Sequence changes in a minibinder against an AsnC/Lrp family protein

The target was the transcription regulator AsnC/Lrp ligand binding domain-containing protein.

Target sequence: MPTAFVFITTEPAAMVEVLKEVKAVDGVEEAEMVHGVYDIVARVNVDTLDKLKHIISNQIRRINKVKSTQTLLAVPEE

Starting binder sequence: SLEKLRENVIEFLRKQLPHQSEKTILIVALNIMSAVQMGLKQAIVIMNDDTAVQIKIKDGILKLRIILPGEEKPSFESEGFYEFPIN

Here is the predicted structure of the unmutated complex.
């Protein structure tokens, strides 16, 4: 199964509430608060790229106080 | 060295994505360096505005290509990557 890591930034003081909502998203297997240039990392396993884009665009990005996302997706060689 | 590679990647991203914030540039660079350190051969970074960075790693060379939102993503086998020696 393809694995993606979604790196999330939040508004100040919002990491805990955003983390709770990120963990509730279908397809998110793990999510943790981190310290550094981003605030939360979520590991997402999905069947297709279309499902991944849906999770990112329609679920994670729609969580209140999420400022931005960056996603790293491993792509199998052809 | 990996530190030199990171610096070169950051400079490349700043030039290619001049409208992106410094924080965004650093996160994208982190994603690229993670792909190198994880031993991936092909990967994609999808940015918040749907800009994509195609990543290809072969024979000690990191290859990067920026795809703007709405543009068709070329095959990983096509030409047009910027190249960065990993050492």
């Amino acid at each position: 199964m393809p694995t993606a890591f979604v790196f999330i930034t939040t508004e100040p003081a919002a990491m805990v509430e955003v983390l709770k909502e990120v963990k509730a998203v279908d397809g998110v297997e793990e999510a943790e608060m981190v310290h550094g240039v981003y605030d939360i990392v979520a590991r997402v396993n999905v069947d297709t790229l279309d499902k991944l884009k849906h999770i990112i665009s329609n679920q994670i990005r729609r969580i209140n106080k999420v400022k931005s996302t960056q996603t790293l997706l491993a792509v199998p060689e052809e | 060295s990996l530190e030199k590679l990171r610096e070169n990647v950051i400079e490349f991203l700043r030039k290619q994505l001049p409208h992106q914030s410094e924080k965004t540039i650093l996160i994208v660079a982190l994603n690229i360096m993670s792909a190198v350190q994880m031993g991936l051969k092909q990967a994609i970074v999808i940015m918040n505005d749907d800009t994509a960075v195609q990543i290809k790693i072969k024979d000690g060379i990191l290859k990067l290509r920026i795809i703007l939102p709405g543009e068709e993503k070329p095959s990983f086998e096509s030409e047009g990557f910027y190249e960065f020696p990993i050492n």

All structures and binding effects described here were predicted by computation, and none was measured in the laboratory.

Round 1. The starting binder, as the first working design, received I27V/D50G. I27, on its second helix, lay against target V37 and Q70, while D50, on its second strand, formed a salt bridge with target R61. The pair underperformed in silico and was discarded. V27 retained both neighbours, but G50 had no lasting contact with the target. The missing salt bridge was a plausible cause, although the two changes were not separated.

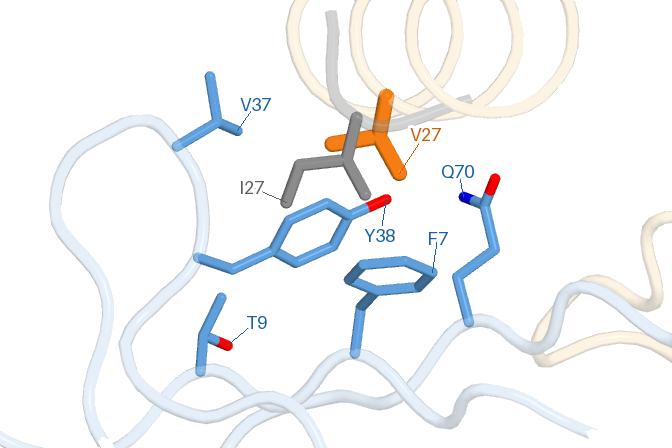
I27V beside target F7, T9, V37, Y38 and Q70, with the old side chain in gray, the new one in orange and target residues in blue. Each close-up shows one of several predicted models, with close polar atoms joined by dashes; the text counts only contacts that most of the models share.

Round 2. K4R altered a position on the binder's first helix that made no persistent contact with the target. Predicted binding was essentially unchanged, and K4 stayed. Arginine was equally uninvolved, as might be expected of a charge-preserving swap outside the interface, though binder V45 gained contact with target Q70.

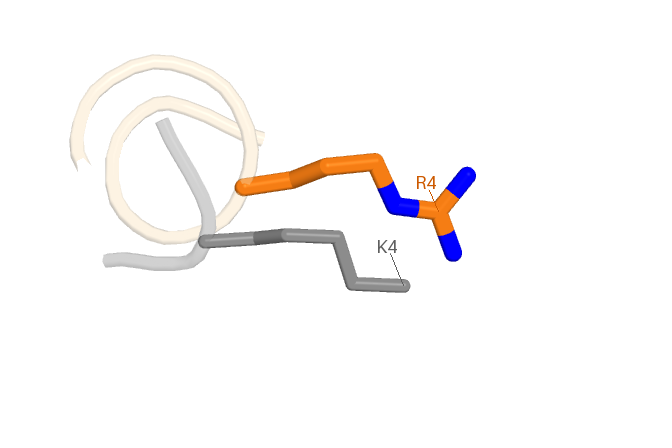
K4R, with no target residue near enough to be drawn.

Round 3. L30A/E77K combined changes at binder L30, which leaned on target Y38 from the second helix, and binder E77, a loop residue without a stable target partner. The combination was predicted to be tolerated, but was not adopted. Neither new residue engaged the target, and binder V45 again met target Q70. The leucine's contact with the aromatic ring appeared dispensable in this background.

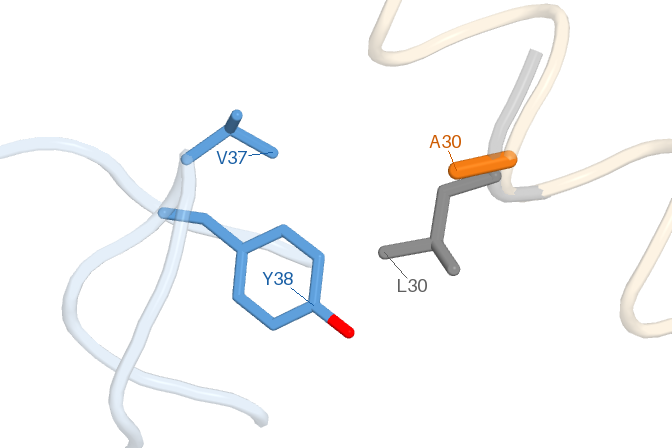
L30A with target V37 and Y38.

Round 4. M47S fell on the binder's first strand, where the backbone of M47 was hydrogen-bonded to target R61. The variant performed on a par with the working design in silico and was set aside. S47 preserved the bond, and binder I44 settled against target L73. An interaction made through the main chain probably had little need of the methionine side chain.

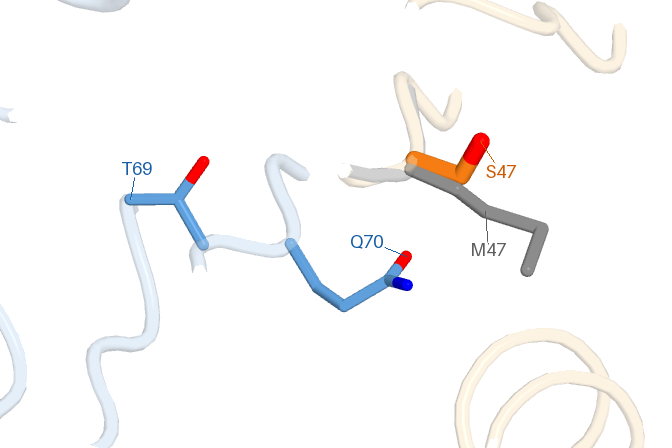
M47S near target T69 and Q70.

Round 5. Q42Y replaced a first-strand glutamine that paired with the backbone of target V75 and rested against target V75 and E77. This change was predicted to boost binding and entered the working design. Y42 kept the same partners, perhaps covering them more fully with its ring. Elsewhere, binder N31 gained a hydrogen bond to target Y38 as binder L30 lost touch with that residue, and binder I44 and V45 met target L73 and Q70, respectively. The benefit may therefore have been partly indirect.

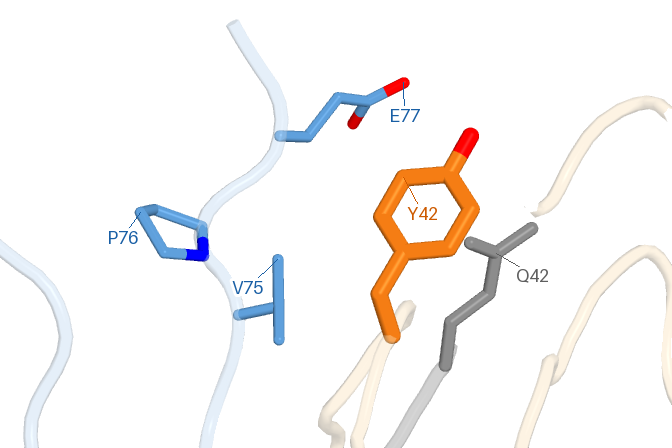
Q42Y alongside target V75, P76 and E77.

Round 6. V28E introduced a charge on the second helix, where V28 sat against target Q70 and hydrogen-bonded to it through the backbone. It was predicted to be severely damaging, so valine remained. E28 only grazed Q70, and binder V45 lost its contact with the same target residue. A compact, nonpolar side chain probably suited this site better than a longer carboxylate, which is costly to remove from water.

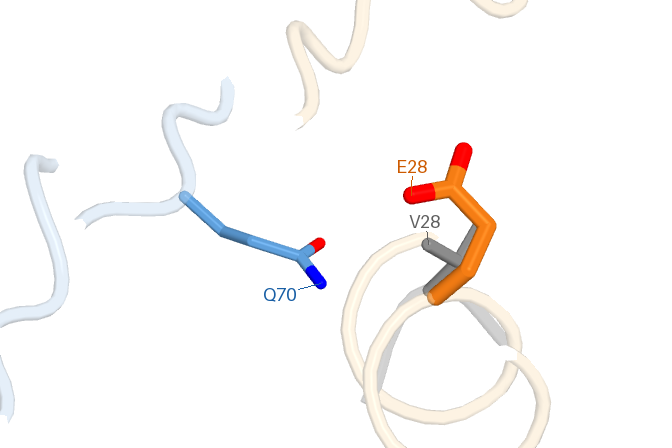
V28E next to target Q70.

Round 7. M38V shortened a second-helix methionine that lightly brushed target F5 and L72. The variant underperformed the working design in silico and was dropped. V38 made no sustained contact, and the hydrogen bond from binder N31 to target Y38 disappeared. Methionine's reach toward these hydrophobic residues may have mattered, and β-branched valine is also less favourable in a helix.

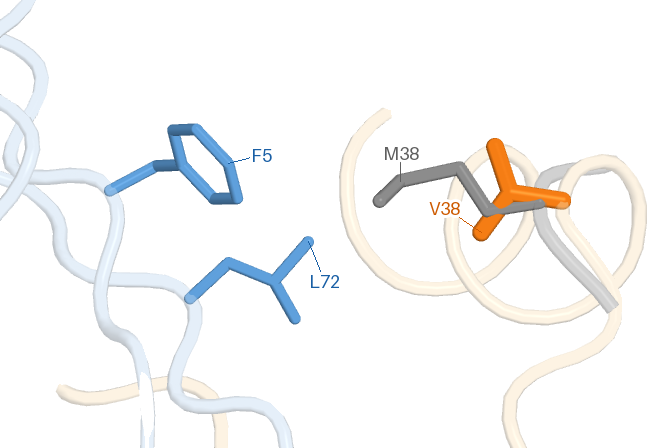
M38V with target F5 and L72.

Round 8. D50T exchanged the second-strand aspartate that formed the salt bridge with target R61. It was predicted to diminish binding sharply and was not retained. T50 had no regular target partner. Binder N48 lost its backbone hydrogen bond to target R61 and its contact with S68, and binder V28 lost its backbone bond to target Q70. New contacts from binder L30 and I46 to target Y38 and T71 evidently did not compensate. Together with round 1, this suggested that the negative charge helped anchor this end of the interface.

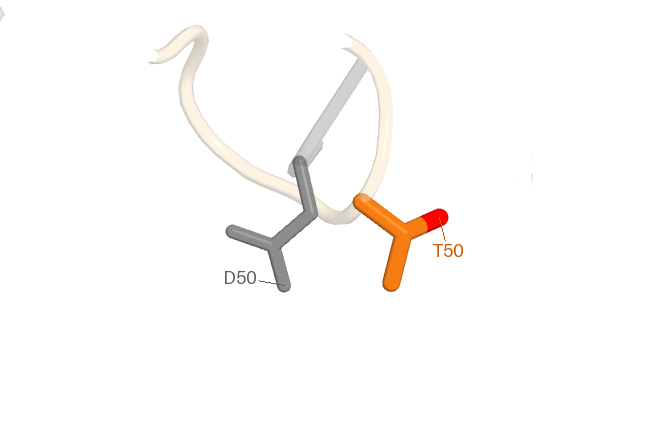
D50T, with the old binder laid onto the new pose and no target residue close enough to be drawn.

Round 9. L40V trimmed a binder loop leucine that rested on target A74. The change was predicted to be damaging, and leucine was kept. V40 scarcely reached A74, while binder N31 lost its contact with target F7 and its hydrogen bond to Y38. The shorter side chain may have altered how the adjoining helix sat in this particular design.

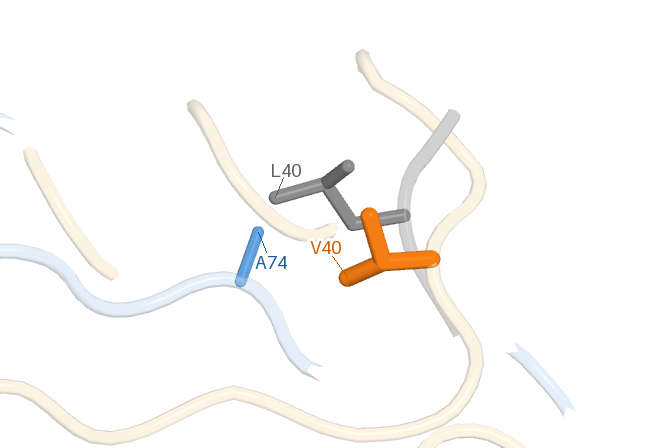
L40V beside target A74.

Round 10. N31A removed a second-helix amide that lay against target F7 and hydrogen-bonded to Y38 and Q70. The variant outperformed the working design in silico and replaced it. A31 gave up the hydrogen bonds but still touched F7. Binder I27 and L30 now also reached target F7, and binder L26 met target V37, although target Q70 lost its bond to the backbone of binder V28 and its contact with binder V45. Small, helix-favouring alanine probably let the helix fit more closely onto this hydrophobic surface.

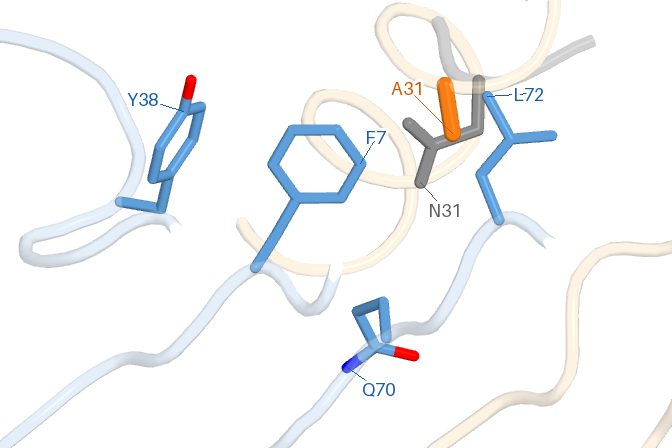
N31A among target F7, Y38, Q70 and L72.

Round 11. T24S/Y42Q changed a second-helix threonine that skimmed target Q70, together with the first-strand tyrosine lying along target V75 and E77. The pair was predicted to diminish binding and was rejected. S24 formed a hydrogen bond to Q70, and Q42 kept the tyrosine's contacts, including the backbone pairing, so the contacts did not explain the decline. Reversal of round 5 may have contributed, but the serine could not be excluded as a cause.

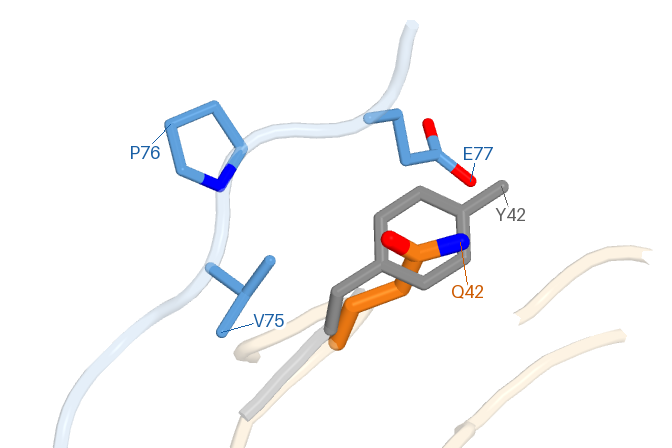
Y42Q with target V75, P76 and E77.

Round 12. I44L concerned a first-strand isoleucine that both paired with the backbone of target L73 and nestled against that residue. It proved neutral in silico, and I44 remained. L44 held the backbone bond but lost the packing, and binder A35 parted from target L72. Strand pairing seemed to matter more here than the exact shape of the hydrophobic side chain.

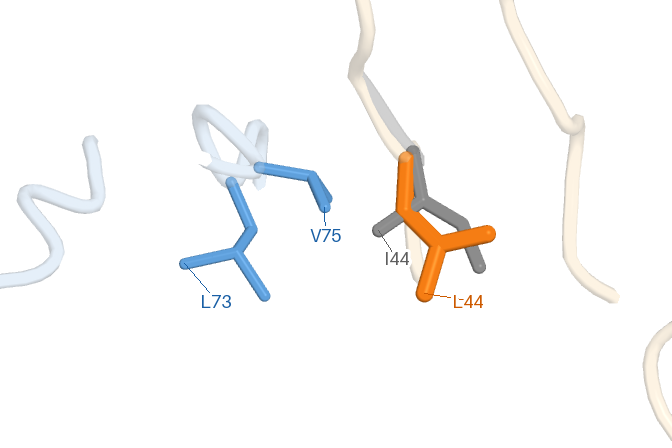
I44L beside target L73 and V75.

Round 13. I27A/K41A truncated binder I27, which by then touched target F7, V37, Y38 and Q70 from the second helix, and binder K41, a loop residue salt-bridged to target E77. The variant underperformed by a wide margin in silico and was abandoned. A27 contacted only Y38, to which it added a backbone hydrogen bond, and A41 disengaged. Binder L30 also lost target F7, while binder N48 traded a backbone bond to target Q70 for a hydrogen bond to R61. Lost hydrophobic bulk, the lost charge pair or both could have been responsible.

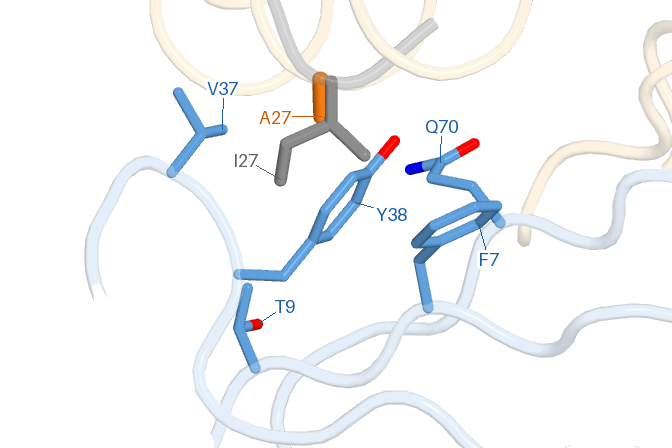
I27A among target F7, T9, V37, Y38 and Q70.

Round 14. Y42Q/A52V changed the tyrosine beside target V75 and E77 along with a second-strand alanine that had no consistent target contact. The combination was predicted to be advantageous and became the working design. Q42 maintained the same interactions and V52 did not engage the target, leaving the gain unexplained by contacts. Valine favours β-strands and may have steadied the binder's fold, but A52V was never examined alone.

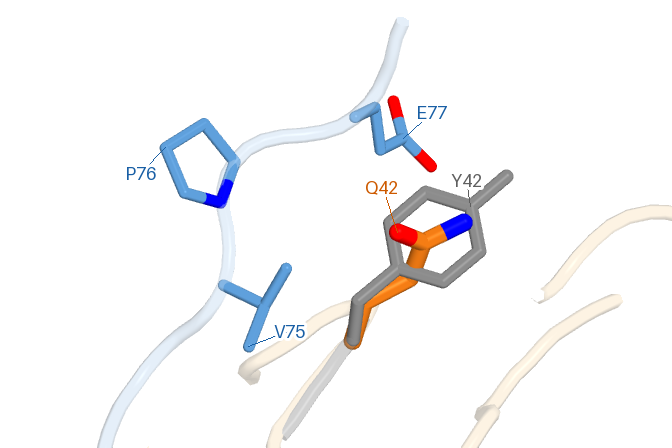
Y42Q alongside target V75, P76 and E77.

Round 15. L40V was applied to the updated working design, whose loop leucine still lay on target A74. This time it was predicted to be tolerated, though it was not carried forward. V40 again made only marginal contact with A74, but nothing was lost elsewhere. The penalty in round 9 may thus have depended on the contacts of binder N31, which had since become alanine.

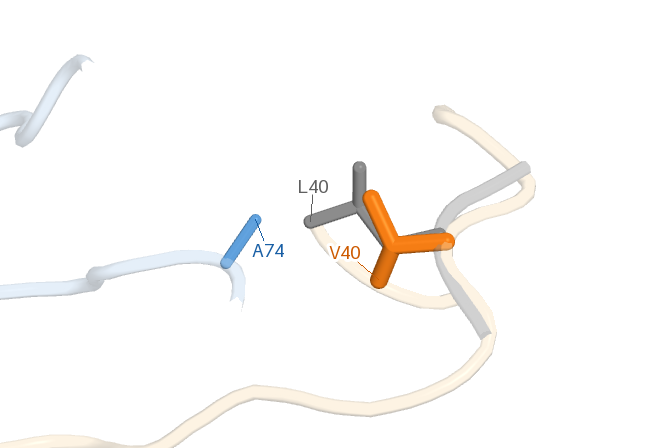
L40V near target A74.

Round 16. Q37E/Q42R placed charges at binder Q37, a second-helix residue with no enduring target contact, and binder Q42, which adjoined target V75 and E77. Predicted binding barely moved, and the working design stood. E37 remained unengaged, while R42 kept the backbone pairing and both neighbours. No salt bridge to target E77 appeared, which may explain why the positive charge brought no evident benefit.

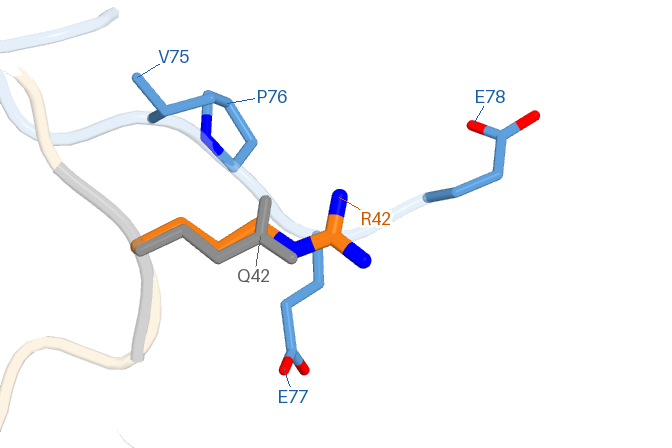
Q42R with target V75, P76, E77 and E78.

The best design overall emerged from round 14. Because position 42 had returned to glutamine, it differed from the start only by N31A/A52V. It far outperformed the starting binder in silico, and its interface was predicted with confidence.

Final binder sequence: SLEKLRENVIEFLRKQLPHQSEKTILIVALAIMSAVQMGLKQAIVIMNDDTVVQIKIKDGILKLRIILPGEEKPSFESEGFYEFPIN

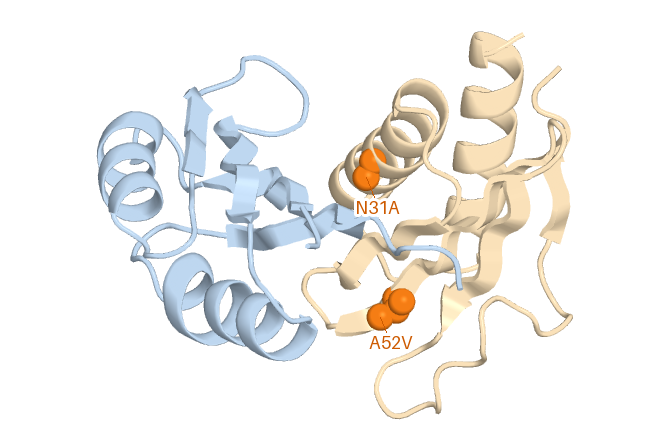
The final complex, with the target in pale blue, the binder in pale orange and the side chains that differ from the start as orange spheres.

Taken together, the predictions favoured a binder that paired a strand with the target and laid a largely nonpolar helix against it. Binder positions 42, 44, 46 and 48 bonded backbone to backbone with target V75, L73, T71 and T69. Side chains along this stretch had some latitude: position 42 accepted glutamine, tyrosine or arginine, 44 isoleucine or leucine, and 47 methionine or serine. On the helix, the preferred arrangement was a small alanine at 31 against target F7, a compact valine at 28 against Q70 and a long methionine at 38 toward F5. Binder I27 spanned target F7, V37, Y38 and Q70, though it was only ever changed alongside another residue.

Around this core, the models favoured aspartate at binder position 50 opposite target R61, and leucine at 40 was the safer choice against target A74. Lysine at 41, facing target E77, and valine at 52 were supported only by paired changes. The predictions argued most strongly against putting glutamate at 28, removing the acid at 50, or cutting both 27 and 41 back to alanine.